# Nanobody mutations against ribonuclease P protein component

The target is the ribonuclease P protein component from an Anaerolineae bacterium.

Target sequence: MLDRPLRLRRDADFARVRSLGKQWRHPLLTLAYAPNALDHNRYGFVTTRRLGNAVTRNRAKRLMREIIRLAHSRLQTGLDIVLIARQELIEQPFQIIQAAIHSLLSRAHLWVEGIEPK

Starting nanobody (numbered sequentially along the chain): QVQLVESGGGLVQAGGSLRLSCAASGFTVRNWNMWWYRQAPGKEREWVAAIAPFDGNTWYADSVKGRFTISRDNAKNTVYLQMNSLKPEDTAVYYCNVKIRRYGRPPVSYWGQGTQVTVSA

All structures and statements about binding here come from computation, not experiment.

## Round 1: asparagine 31 to leucine, proline 53 to glycine

With Leu31 in CDR1 and Gly53 in CDR2, predicted affinity decreases. Leu31 keeps the backbone hydrogen bond to target Gln76, but it can only rest against target Glu113, where asparagine forms a hydrogen bond. Gly53 loses proline's faint contact with target Gln76 and His109 and may loosen the loop. Either mutation could be responsible.

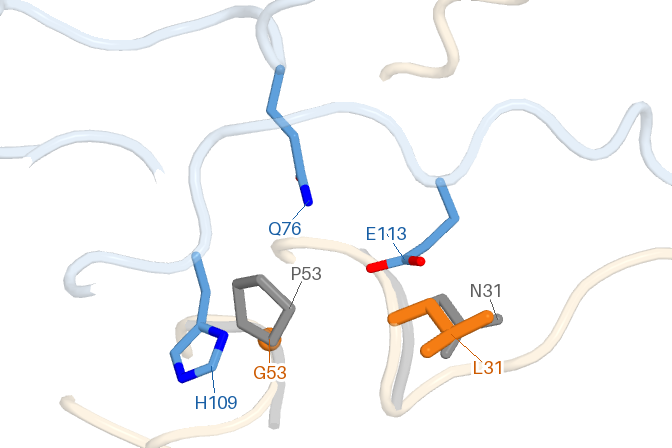
Asparagine 31 to leucine and proline 53 to glycine near Gln76, His109 and Glu113, with old side chains gray, new ones orange and target residues blue. Each close-up shows one of several predicted models, with close polar atoms joined by dashes; a bond that most other predictions lack is treated as absent in the text.

## Round 2: asparagine 31 to aspartate, threonine 58 to serine

Asp31 and Ser58 leave predicted affinity about the same, so the starting design remains the running best. Asp31 still bonds to target Gln76 through its backbone but gives up the hydrogen bond to target Glu113, suggesting that this second bond matters little. In CDR2, Ser58 only grazes target Lys22, as threonine does.

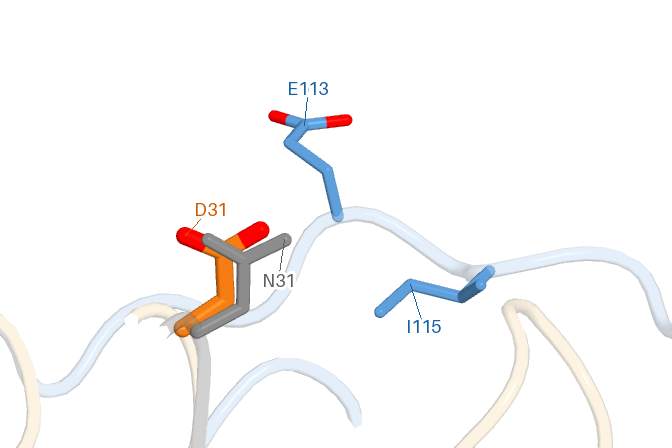
Asparagine 31 to aspartate, with target Glu113 and Ile115.

## Round 3: phenylalanine 54 to asparagine, lysine 99 to arginine

The design with Asn54 in CDR2 and Arg99 in CDR3 is expected to be a weaker binder. Asn54 stays against target His109 and adds a hydrogen bond to it. Arg99 bonds to the backbone of target Leu38 but abandons lysine's packing on target Thr77 and Gly78. The new polar contacts apparently fail to make up for the lost packing.

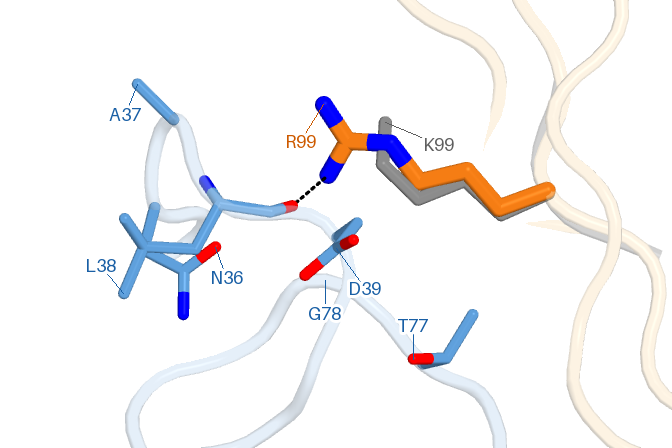
Lysine 99 to arginine, with target Leu38, Asp39, Thr77 and Gly78.

## Round 4: aspartate 55 to glutamine, proline 107 to isoleucine

Predicted affinity decreases sharply with Gln55 in CDR2 and Ile107 in CDR3. Each keeps its predecessor's partner on the target, His109 and Thr77 respectively, so the contacts do not explain the result.

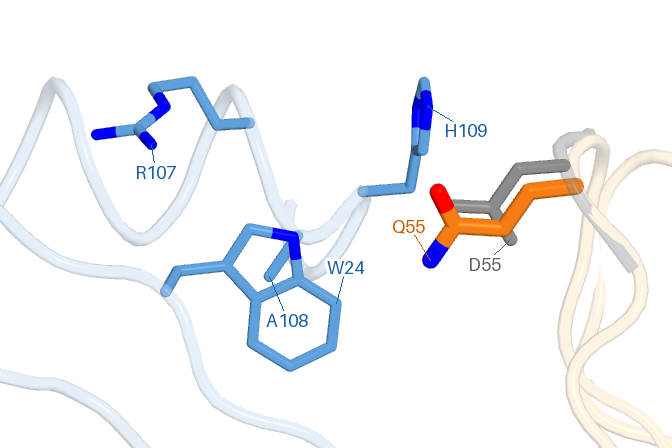
Aspartate 55 to glutamine, with target Trp24, Arg107, Ala108 and His109.

## Round 5: proline 53 to serine, arginine 101 to glutamate

Ser53 and Glu101 together give what is expected to be a much weaker binder, and the complex can no longer be modelled reliably. In the running best, Arg101 of CDR3 hydrogen-bonds to the backbone of target Ser73 and lies against target Val112 and Ile115. Glutamate is shorter and cannot donate that bond. It is the likelier cause, since Pro53 makes little contact, but the two mutations are not separated.

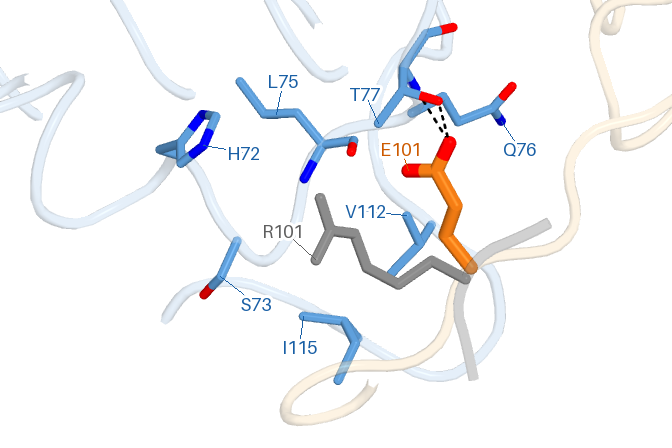
Arginine 101 to glutamate, with target Ser73, Val112, Ile115 and their neighbors.

## Round 6: tyrosine 103 to leucine

With Leu103 in CDR3, predicted affinity increases, and this design becomes the running best. Tyrosine has no lasting contact with the target, whereas leucine settles against target Arg74 and Ile115. Its compact, nonpolar side chain probably fits better beside isoleucine and the hydrocarbon stem of arginine. The gain comes even though binder Asn31 now touches target Glu113 without a hydrogen bond.

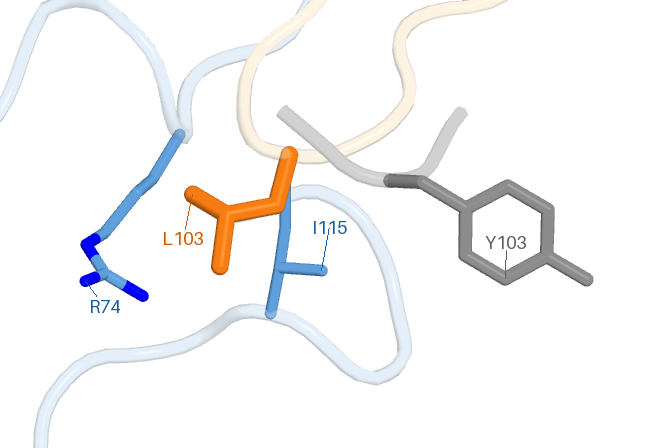
Tyrosine 103 to leucine, with target Arg74 and Ile115.

## Round 7: phenylalanine 54 to isoleucine, arginine 105 to glutamine

Adding Ile54 and Gln105 yields an expected stronger binder, and both are carried forward. Ile54 meets target His109 as phenylalanine does, and position 105 in CDR3 has no stable target contact before or after.

The new contacts arise elsewhere: binder Val2 reaches target Pro117, Asn31 shifts from target Glu113 to Ile115, and Trp32 meets target Gln76. The target's C-terminal tail may sit more snugly against the nanobody, though neither mutation can be credited alone.

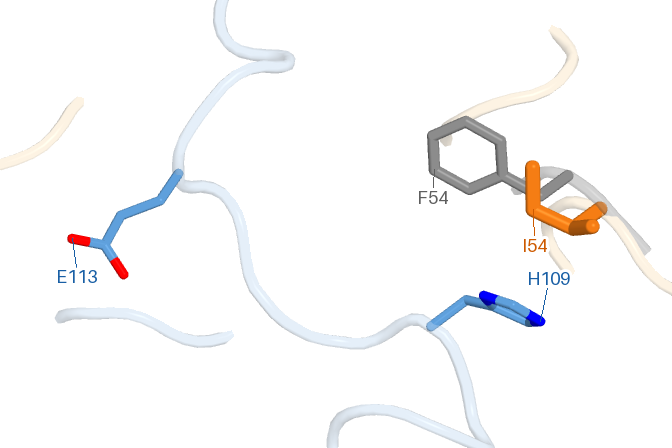
Phenylalanine 54 to isoleucine, with target His109 and Glu113.

## Round 8: asparagine 57 to aspartate

Asp57 in CDR2 makes little difference to predicted affinity and is not kept. Both side chains lie against target Lys22, and aspartate adds a salt bridge to it. The cost of stripping water from the paired charges may cancel their attraction.

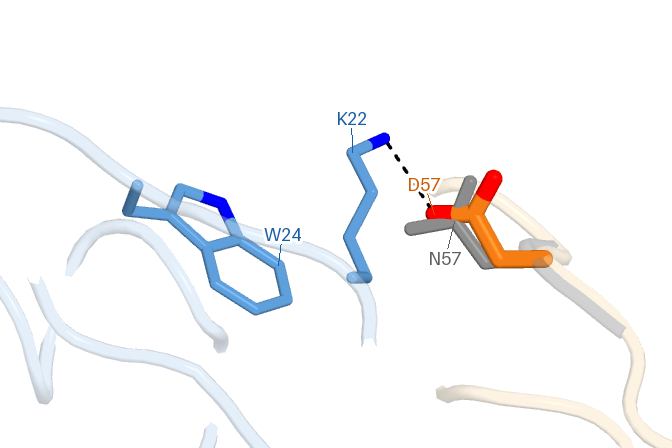
Asparagine 57 to aspartate, with target Lys22 and Trp24.

## Round 9: asparagine 31 to tyrosine, proline 107 to serine

Predicted affinity holds steady with Tyr31 and Ser107, so the running best stands. Tyr31 preserves the backbone bond to target Gln76 and the contact with target Ile115, consistent with position 31 acting mainly through its backbone. Ser107 stays on target Thr77 and adds a hydrogen bond, while binder Lys99 loses contact with that threonine, which may offset the gain.

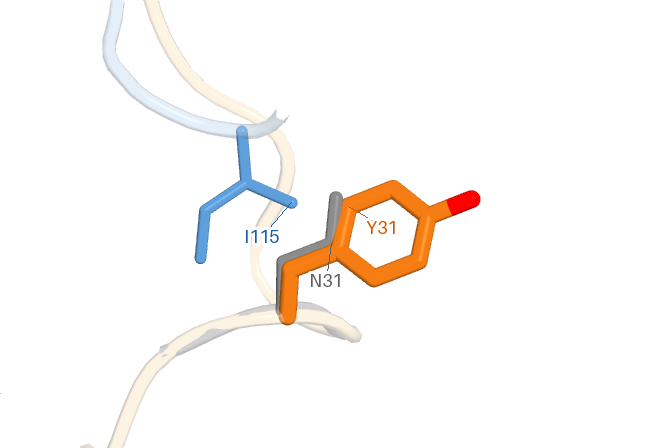
Asparagine 31 to tyrosine, with target Ile115.

## Round 10: aspartate 55 to serine, lysine 99 to leucine

With Ser55 and Leu99, the nanobody is expected to be a far weaker binder. Position 55 only brushes the target in either form. Leu99 keeps target Thr77 but no longer reaches Gly78, and binder Asn33 loses its hydrogen bonds to target Gln76. Lysine's length and charge may help seat the nanobody on this target loop, although Ser55 could share the blame.

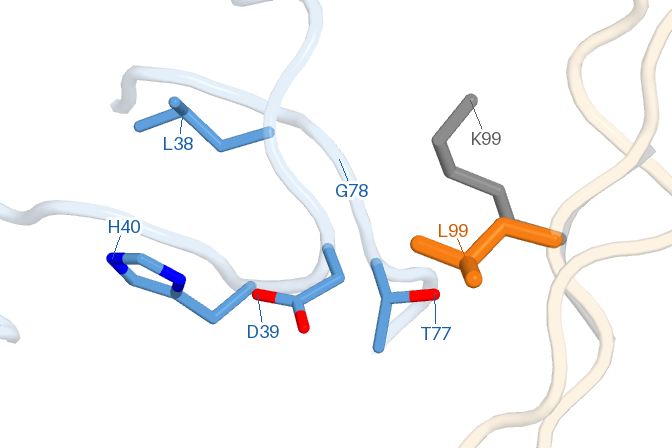
Lysine 99 to leucine, with target Leu38, Asp39, Thr77 and Gly78.

## Round 11: isoleucine 54 to arginine

Arg54 decreases predicted affinity. It retains the contact with target His109 and forms a salt bridge with target Glu113, but the contacts gained in round 7 disappear, including binder Val2 on target Pro117 and Asn31 on target Ile115. Engaging Glu113 may draw the tail out of a more favorable position.

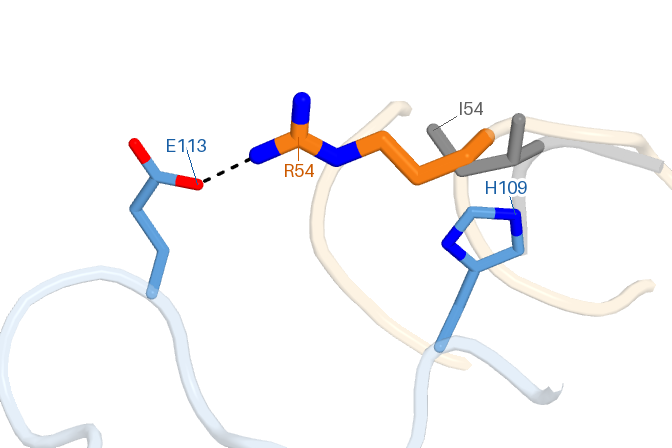
Isoleucine 54 to arginine, with target His109 and Glu113.

## Round 12: arginine 102 to phenylalanine

Placing Phe102 in CDR3 brings a large decrease in predicted affinity. Arg102 hydrogen-bonds to the backbone of target Pro117, while phenylalanine, whose ring cannot donate such a bond, finds no stable partner. Binder Val2 and Ile100 also lose Pro117, which suggests that the arginine helps hold the tail in place.

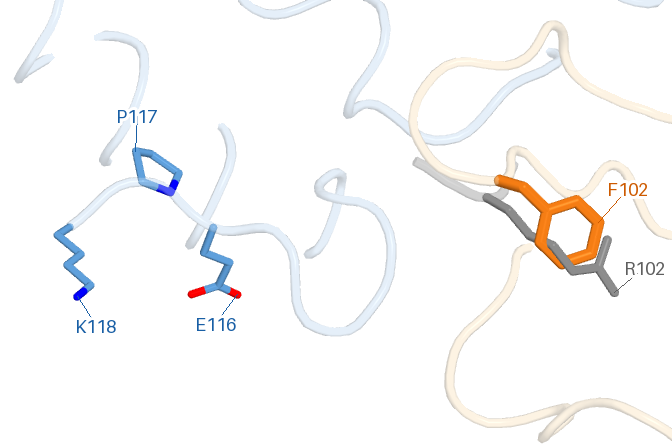
Arginine 102 to phenylalanine, with target Glu116, Pro117 and Lys118.

## Round 13: leucine 103 to proline

Predicted affinity is essentially unchanged by Pro103, and leucine stays. In the running best, Leu103 touches target Arg74, Val112, Glu113 and Glu116, with a backbone hydrogen bond to Glu116. Proline, which has no backbone NH, loses that bond and the Arg74 contact but keeps the rest. A new backbone bond between binder Gly104 and target Ser73 may compensate.

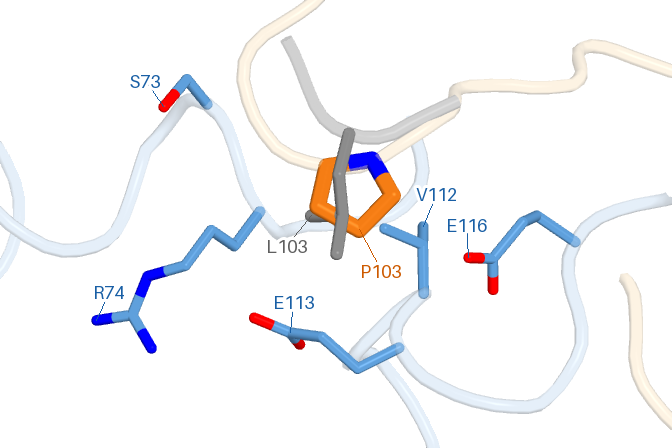
Leucine 103 to proline, with target Ser73, Arg74, Val112, Glu113 and Glu116.

## Round 14: tryptophan 32 to valine

Val32 in CDR1 is expected to make a much weaker binder. Tryptophan spans target Gln76, Val112 and Ile115, whereas valine reaches only Gln76. Binder Val2 and Ile100 again lose target Pro117. The large ring probably provides a hydrophobic platform for the tail that valine is too small to supply.

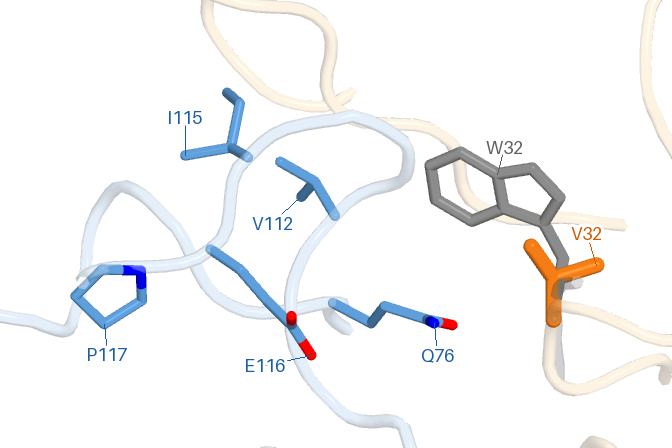
Tryptophan 32 to valine, with target Gln76, Val112, Ile115, Glu116 and Pro117.

## Round 15: phenylalanine 27 to tyrosine, proline 107 to aspartate

The combination of Tyr27 and Asp107 decreases predicted affinity steeply. In CDR1, Phe27 rests on target Pro117, a contact that tyrosine does not sustain, and binder Trp32 also loses target Ile115. Asp107 scarcely reaches target Thr77 and brings a negative charge near target Asp39. Either the added hydroxyl or the added charge could be at fault.

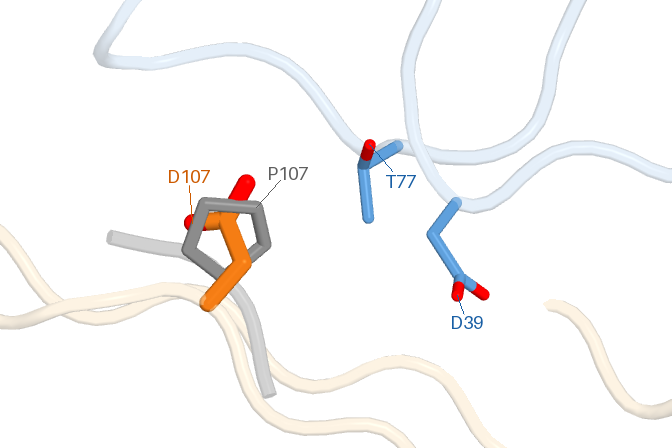
Proline 107 to aspartate, with target Asp39 and Thr77.

## Round 16: asparagine 33 to phenylalanine, asparagine 57 to aspartate

With Phe33 in CDR1 and Asp57 in CDR2, predicted affinity increases, giving a new running best. Binder Asn33 hydrogen-bonds to target Gln76. Phenylalanine trades that bonding for packing against target Tyr33, Gln76, Leu79 and Leu110, a largely hydrophobic patch well suited to an aromatic ring. Framework Tyr37 of the binder also gains a hydrogen bond to the backbone of target Ala37.

Asp57 touches target Lys22, here without a salt bridge. Because it is neutral on its own in round 8, Phe33 probably accounts for the gain.

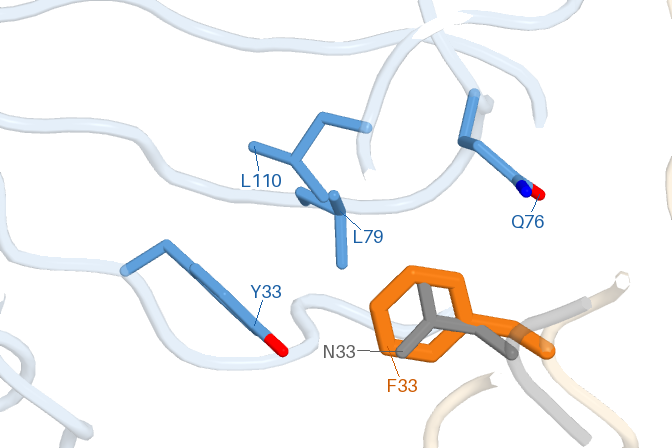
Asparagine 33 to phenylalanine, with target Tyr33, Gln76, Leu79 and Leu110.

## The final design

The round 16 design is the best overall, carrying Phe33, Ile54, Asp57, Leu103 and Gln105. It is expected to be a much stronger binder than the starting nanobody, and its interface is modelled with confidence.

Final sequence: QVQLVESGGGLVQAGGSLRLSCAASGFTVRNWFMWWYRQAPGKEREWVAAIAPIDGDTWYADSVKGRFTISRDNAKNTVYLQMNSLKPEDTAVYYCNVKIRRLGQPPVSYWGQGTQVTVSA

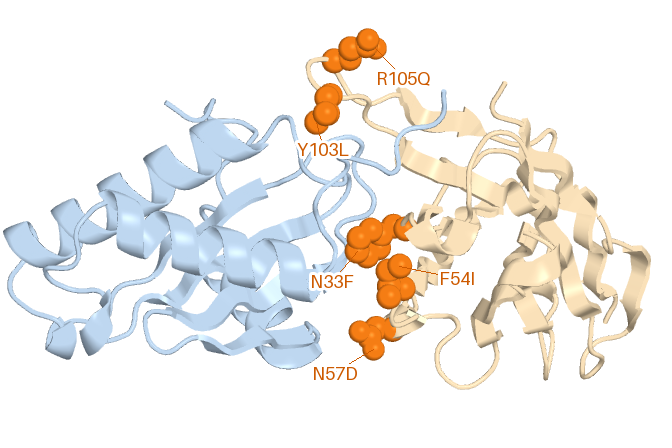
The final complex, with the target pale blue, the binder pale orange and side chains that differ from the start as orange spheres.

## What the predictions favor

The predictions favor aromatic side chains in CDR1: tryptophan at binder position 32 against target Val112 and Ile115, and phenylalanine at 33 against target Tyr33, Leu79 and Leu110. Beside these, binder Trp35, Ala50 and Trp59 cover target Pro35 in the final model, though they are never varied.

The target's tail also appears central. Binder Val2, Phe27 and Ile100 meet its Pro117, arginine is preferred to phenylalanine at 102, and a compact nonpolar residue, leucine or proline, suits 103. The best design keeps Lys99, which lies along target Thr77 and Gly78 and pairs with Asp39, and Arg101 beside target Ser73, although replacements for these are tested only alongside other mutations. Isoleucine is preferred to arginine at 54, against target His109, while positions 31 and 57 tolerate some variation.

The predictions argue against shrinking Trp32, dislodging the tail, or giving up packing for a new polar contact, and acidic residues at 101 and 107 are suspect. Added salt bridges to target Lys22 and Glu113 bring no predicted benefit, and the clearest gains accompany better nonpolar packing.